Target, a YmaF family protein from Desulfosporosinus: MRTGLTHVHSFSFVTSVNDQHSHTIAGQTSLGAAYGVSHVHCYKGTTSWNSGHVHYYSNITGPAIYLADGSHVHCHRGTTAMENNHSHSYCGTDYPSC

Starting antibody Fv: VH: EVQLVESGGGLVQPGGSLRLSCAASEFDFAMSPMSWVRQAPGKGLEWVSVILGQFNTYYADSVKGRFTISRDNSKNTLYLQMNSLRAEDTGVYYCARDLNTEDPYWGQGTLVTVSS VL: DIQMTQSPSSLSASVGDRVTITCQASQDIYDLLNWYQQKPGKAPKLLIFDATDLHTGVPSRFSASGSGTDFTFTISSLQPEDIATYYCHQHAYEPYTFGQGTRLEIK

Computed backbone of the complex, before any changes:
């Protein structure tokens, strides 16, 4: 019934600076899940280690954004879990997939 | 079993504000799109809002600019902040998980009455 | 916004009758249409997802068909417990609108 549910996206982006440091968020999404006429991906993990800690993150992407070559990307936007009395925001797009 | 329990409904005057909560349990809340649907007394269902993840939000035109959907994944709780309430906002407000899938789940609803 | 128009708004039928409810979308929604049953004082219950697929545990007397803009929901042999209001719901495009509902009563 729906298409586009058999792929993942790799992602890598840097968080906001808070408490005088930042982290990298990198990994792969889940398989696609149908959402309206489009699809989304779940993603979770831990940030890179910095300043003695990591942060957990867990989120859902925005819908597919199609590129001219027929591949697509998704927006990732969120806030990490609190650790050491702070958190970080992030905003970026993942790498293209088909 | 999945549970969704709405709260925060009540009587409020036009122009007032109210914040609804929906406590979720027994599923991966952070990985589930969450929605609000309302039903005026004796009327049909009206979709209100959805949130995907933390920040991808969508609203019905009738509530845009007045209502804000949000979630706190650390507390497994969905929220609806309702401002500038009008009489036509009166109804039962349902919290729903995964409304766009083959396995949706609906709460029991909380009543909001907007009346002078 | 996509308007969802159900017909009829209400109907009355006898036990054992075949009941048909239709739903028309104001634009193409593919097969992204669900049918719900709601009994008084209860939350809606999904019967049919994506135009034709019977939800788990729903009796086989319920069925549905259609795609694009025209959709049909059928109860092949009406039972007393089928007294409810029935809604179609498109989930193709925000806002995810419902039909106005069809109130079904037993004669």

The site combines target strands carrying Tyr35, Cys42, Ser58 to Ile60 and Arg77 to Thr79 with loops carrying Arg2 and Val37. Binder residues are marked HC (heavy chain) or LC (light chain) and numbered sequentially along each chain; unmarked residues are the target's. All structures and outcomes here are model predictions, not laboratory measurements. Each mutant is made from, and compared with, the running best.

Q: HC Met31 packs against Cys42, Ser58 and Asn59, while HC Thr101 has no steady contact. Is HC M31L + T101Q tolerated without loss of affinity?

A: Yes, predicted affinity even improves, and this becomes the running best. HC Leu31 keeps the same neighbours, and HC Gln101 hydrogen-bonds to the Ala34 backbone. Glutamine's longer reach may help, though either change could be responsible.

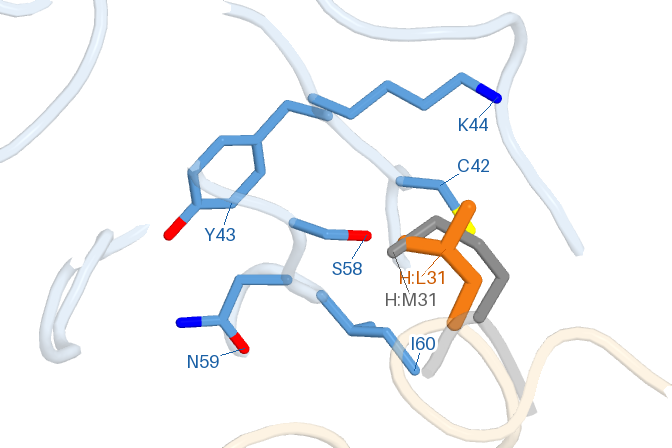
HC M31L near Cys42, Ser58 and Asn59, with the old side chain gray, the new one orange and target residues blue. Dashes in these pictures mark polar contacts in a single prediction; only those that persist from model to model count as bonds in the text.

Q: LC Asp50 forms a salt bridge with Arg2, and LC Ala92 shares a backbone hydrogen bond with Val37. What's the binding verdict on LC D50H + A92V?

A: Unfavorable: predicted binding is far weaker, with no reliable docking. Histidine removes a negative charge beside Arg2, and branched valine may crowd the backbone pairing.

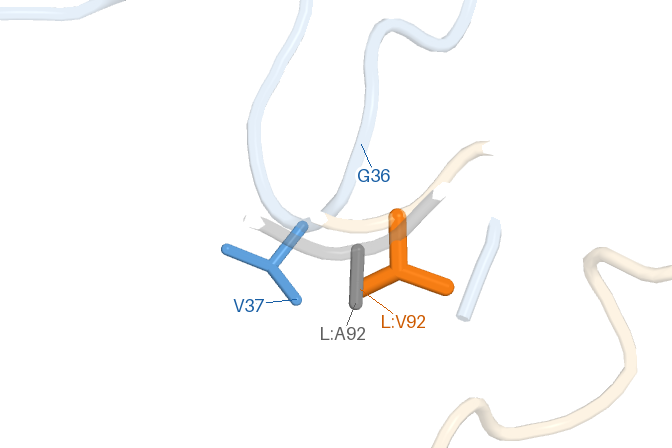
LC A92V beside Gly36 and Val37.

Q: HC Leu52 rests on Tyr35, and HC Asn56 grazes Gly62 and Pro63. Does HC L52D + N56V bind less or more avidly than the running best?

A: Far less avidly, the model predicts, and it cannot place the antibody with confidence. Burying a charge against the Tyr35 ring is a plausible cause.

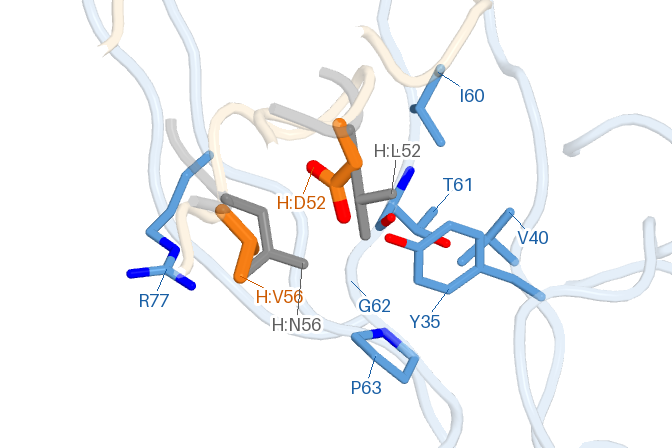
HC L52D + N56V overlaid on the earlier pose, near Tyr35, Gly62 and Pro63.

Q: HC Pro33 contacts Ile60, and LC Asp31 makes a salt bridge to Arg2. Would you keep HC P33Q + LC D31N or drop it?

A: Drop it; predicted binding suffers badly, and no convincing complex emerges. A polar amide probably suits Ile60 poorly, and asparagine cannot balance the charge of Arg2.

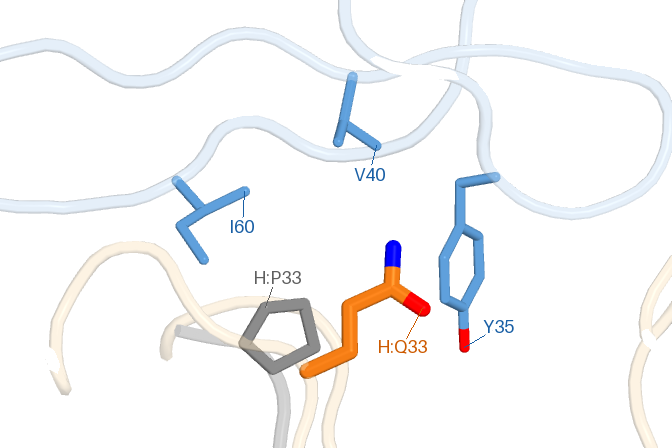
HC P33Q overlaid on the earlier pose, near Tyr35, Val40 and Ile60.

Q: LC Leu32 touches Val37, and LC Asp50 pairs with Arg2. Is LC L32F + D50A tolerated without loss of affinity?

A: No, predicted affinity falls. LC Phe32 spreads over Arg2, Gly36 and Val37, but LC Ala50 only brushes Arg2. The lost salt bridge seems to outweigh the added packing.

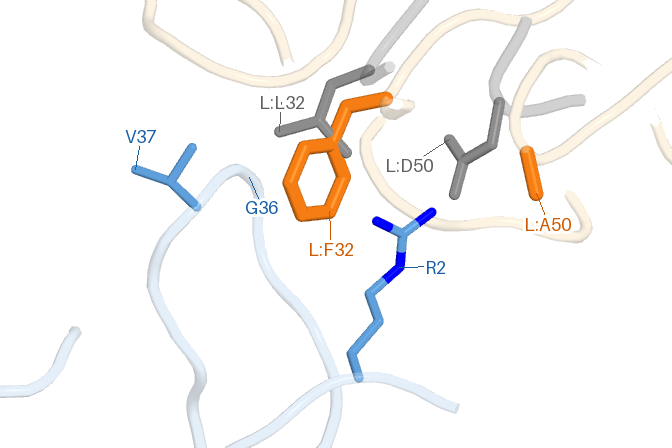
LC L32F + D50A beside Arg2, Gly36 and Val37.

Q: HC Leu31 lies on Cys42, Ser58 and Asn59, and LC Leu32 on Val37. What's the binding verdict on HC L31F + LC L32V?

A: Indifferent: no real change is predicted, so the running best stays. HC Phe31 also reaches Tyr43 and Lys44, while LC Val32 trades Val37 for Gly36. Tyr35 gains packing from HC Pro33 and loses it from LC Tyr96. Gains and losses may cancel.

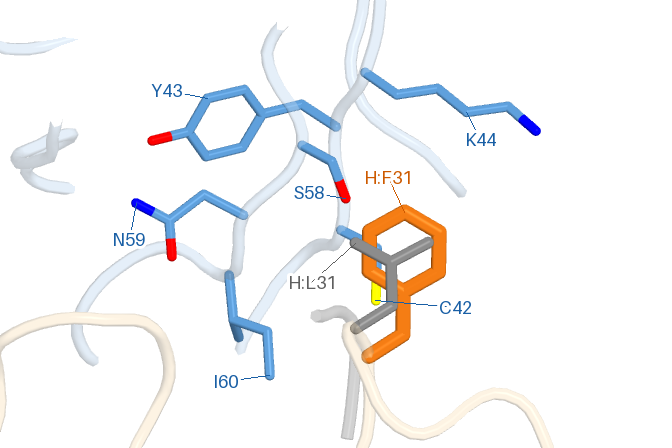
HC L31F near Cys42, Tyr43, Lys44, Ser58 and Asn59.

Q: HC Leu31 covers Cys42, Ser58 and Asn59, and HC Leu52 meets Tyr35. Does HC L31S + L52H bind less or more avidly than the running best?

A: Far less avidly in the prediction, which leaves the binding position uncertain. Both changes replace a hydrophobic contact with a more polar group, so either could be the cause.

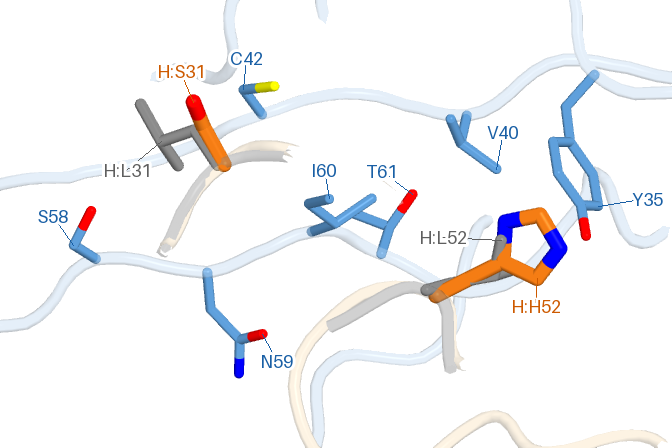
HC L31S + L52H overlaid on the earlier pose, near Tyr35, Cys42 and Asn59.

Q: LC Ala92 bonds to Val37 backbone to backbone, and LC Tyr93 packs against that same residue. Would you keep LC A92G + Y93W or drop it?

A: Either way; predicted binding hardly shifts, and the running best stands. Glycine retains the hydrogen bond, which needs no side chain, and tryptophan offers Val37 another aromatic face.

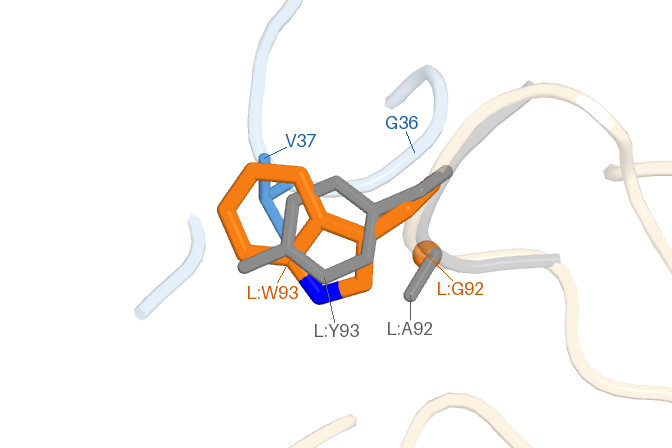
LC A92G + Y93W beside Gly36 and Val37.

Q: LC Leu32 contacts Val37, while LC Pro95 has no lasting contact. Is LC L32Y + P95T tolerated without loss of affinity?

A: Yes, computed affinity rises, and both changes carry forward. LC Tyr32 packs on Arg2, Gly36 and Val37 and hydrogen-bonds to Arg2 and the Gly36 backbone, although LC Tyr96 stops packing on Tyr35. LC Thr95 makes no steady contact, so the tyrosine's ring and hydroxyl are the likelier source of the gain.

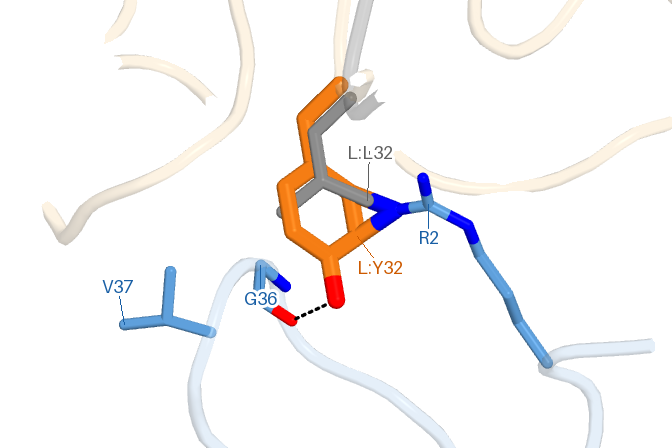
LC L32Y beside Arg2, Gly36 and Val37.

Q: HC Asn56 skims Ile60 through Pro63, and LC Tyr30 leans on Val37. What's the binding verdict on HC N56E + LC Y30R?

A: Indifferent in the model, so neither change is adopted. HC Glu56 packs on Pro63 and LC Arg30 on Val37, presumably through their carbon chains. HC Gln54 gains a hydrogen bond to the Ser58 backbone and HC Phe55 reaches Cys75, while LC Tyr32 loses its hydrogen bond to Arg2.

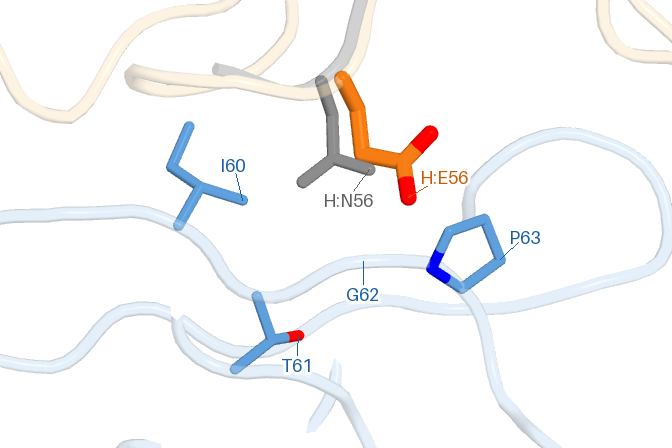
HC N56E beside Ile60, Thr61, Gly62 and Pro63.

Q: HC Pro33 sits on Ile60, and HC Phe55 on Arg77 and Gly78. Does HC P33V + F55Y bind less or more avidly than the running best?

A: About equally avidly, by prediction, and the running best remains. HC Tyr55 keeps its packing and adds a hydrogen bond to Thr79, but HC Val33 only grazes Tyr35 and Ile60. HC Ala30 picks up Ser58, and HC Leu52 picks up Pro63. Looser packing at HC position 33 may offset these additions.

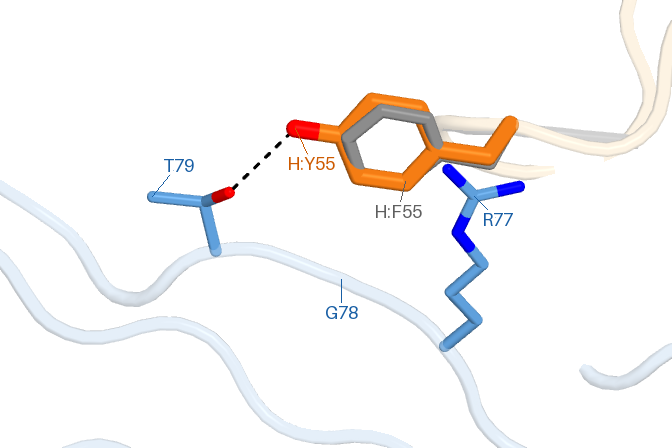
HC F55Y beside Arg77, Gly78 and Thr79.

Q: HC Tyr58 lightly touches Tyr35 and Pro63, and LC Tyr93 packs against Val37. Would you keep HC Y58E + LC Y93A or drop it?

A: Drop it; modelled binding suffers greatly. HC Glu58 merely brushes Tyr35, and LC Ala93 leaves Val37 for a faint contact with Gly36. LC Glu94 gains packing on Tyr35, but LC Tyr32 loses its hydrogen bond to Gly36. Removing two rings probably leaves this stretch of the target poorly covered.

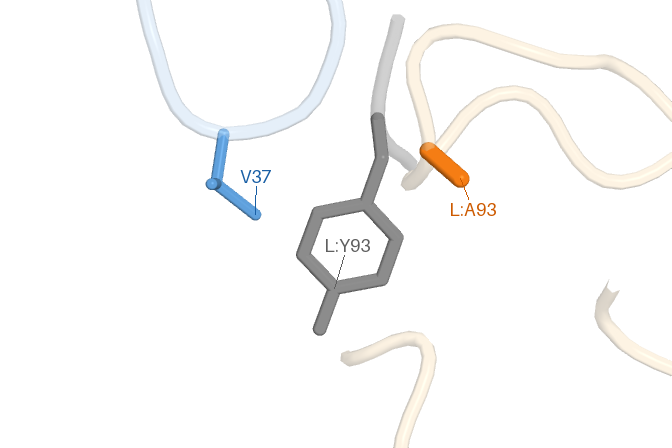
LC Y93A beside Val37.

Q: HC Ala30 skims Ser58 through Ile60. LC Tyr32 packs on Arg2, Gly36 and Val37 and hydrogen-bonds to the first two. Is HC A30V + LC Y32I tolerated without loss of affinity?

A: No, much of the predicted affinity is lost. HC Val30 packs on Ser58, and LC Ile32 keeps all three neighbours but neither hydrogen bond. This suggests that hydrophobic contact alone cannot replace the tyrosine, though the valine may contribute to the loss.

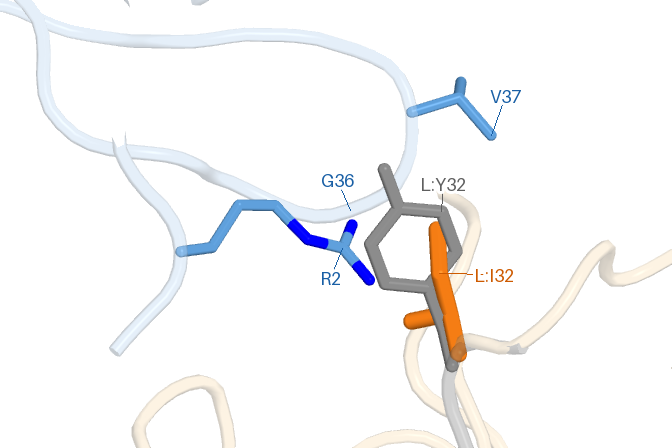
LC Y32I beside Arg2, Gly36 and Val37.

Q: HC Val50 grazes Tyr35, and LC Tyr32 spans Arg2, Gly36 and Val37. What's the binding verdict on HC V50S + LC Y32D?

A: Unfavorable: much weaker binding is expected. HC Ser50 still grazes Tyr35. LC Asp32 forms a salt bridge with Arg2, but the tyrosine's contacts vanish, as do the bridges from LC Asp31 and LC Asp50. A third carboxylate may simply compete for one arginine. New contacts from HC Asp28 to Lys44, HC Ala30 to Ser58 and HC Tyr58 to Tyr35 do not compensate.

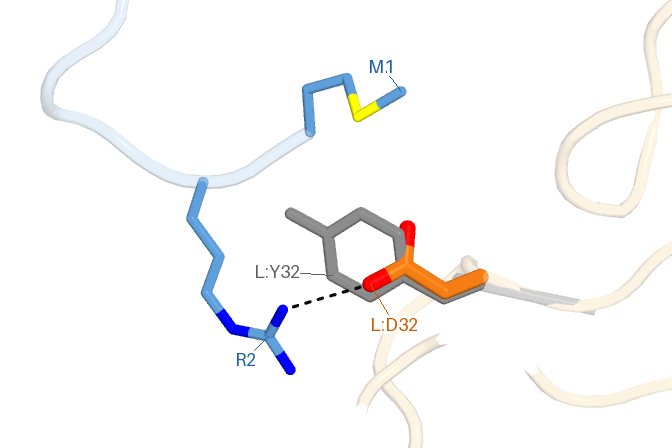
LC Y32D near Met1 and Arg2, with the previous binder overlaid on the new pose.

Q: HC Gln54 packs on Asn59 and Gly78, bonds to Asn59 through its own backbone, and hydrogen-bonds to the Thr79 backbone. The LC Glu94 backbone bonds to Tyr35. Does HC Q54N + LC E94M bind less or more avidly than the running best?

A: Far less avidly, according to the model, which finds no dependable arrangement. Asparagine may be too short to reach Thr79, and methionine removes a charge near Tyr35; their effects cannot be separated.

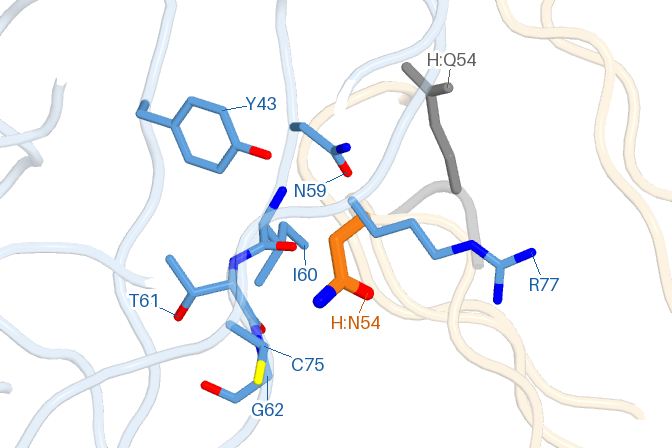
HC Q54N overlaid on the earlier pose, near Asn59, Ile60 and Arg77.

Q: HC Pro33 rests on Ile60, and HC Asn100 on Tyr35. Would you keep HC P33F + N100Q or drop it?

A: Keep it; predicted binding improves. HC Phe33 packs against Tyr35, Val40 and Ile60, while HC Gln100 only brushes Ala34. HC Tyr58 and LC Tyr96 now pack on Tyr35, and LC Tyr32 gives up its hydrogen bond to Arg2. The ring probably fills a hydrophobic patch that proline and valine only partly cover.

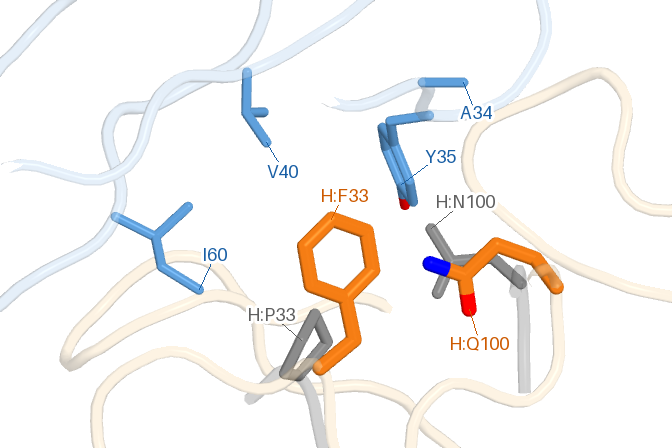
HC P33F + N100Q near Ala34, Tyr35, Val40 and Ile60.

That mutant is the overall best, carrying HC M31L + P33F + N100Q + T101Q and LC L32Y + P95T. It is predicted to bind far better than the start, with a confidently modelled interface.

Final sequence: VH: EVQLVESGGGLVQPGGSLRLSCAASEFDFALSFMSWVRQAPGKGLEWVSVILGQFNTYYADSVKGRFTISRDNSKNTLYLQMNSLRAEDTGVYYCARDLQQEDPYWGQGTLVTVSS VL: DIQMTQSPSSLSASVGDRVTITCQASQDIYDYLNWYQQKPGKAPKLLIFDATDLHTGVPSRFSASGSGTDFTFTISSLQPEDIATYYCHQHAYETYTFGQGTRLEIK

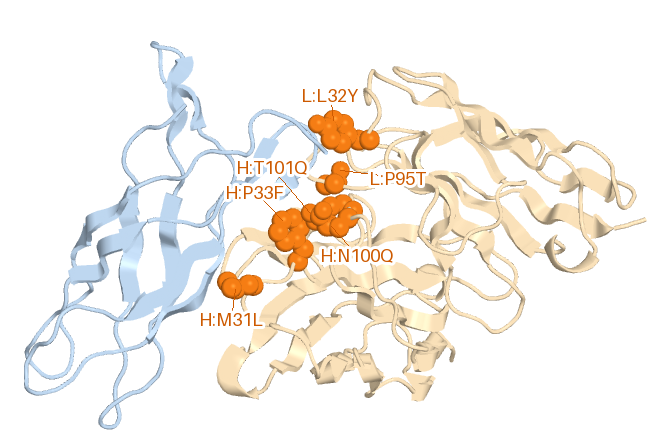
The final complex, with the target pale blue, the binder pale orange and side chains that differ from the start as orange spheres.

Because the changes came in pairs, single-position preferences are inferences. Around Tyr35, Val40 and Ile60, the predictions favor hydrophobic cover: phenylalanine at HC 33, leucine at HC 52 and tyrosine at HC 58. They also favor a sizeable nonpolar residue at HC 31 against Cys42, glutamine at HC 54 between Asn59 and Thr79, and an aromatic ring at HC 55 over Arg77 and Gly78.

At Arg2, Gly36 and Val37, they favor aspartates at LC 31 and LC 50, tyrosine at LC 32, a small residue at LC 92 and an aromatic one at LC 93. They disfavor polar replacements in the hydrophobic contacts, shortening HC Gln54, removing either aspartate, or trading LC Tyr32 for a third.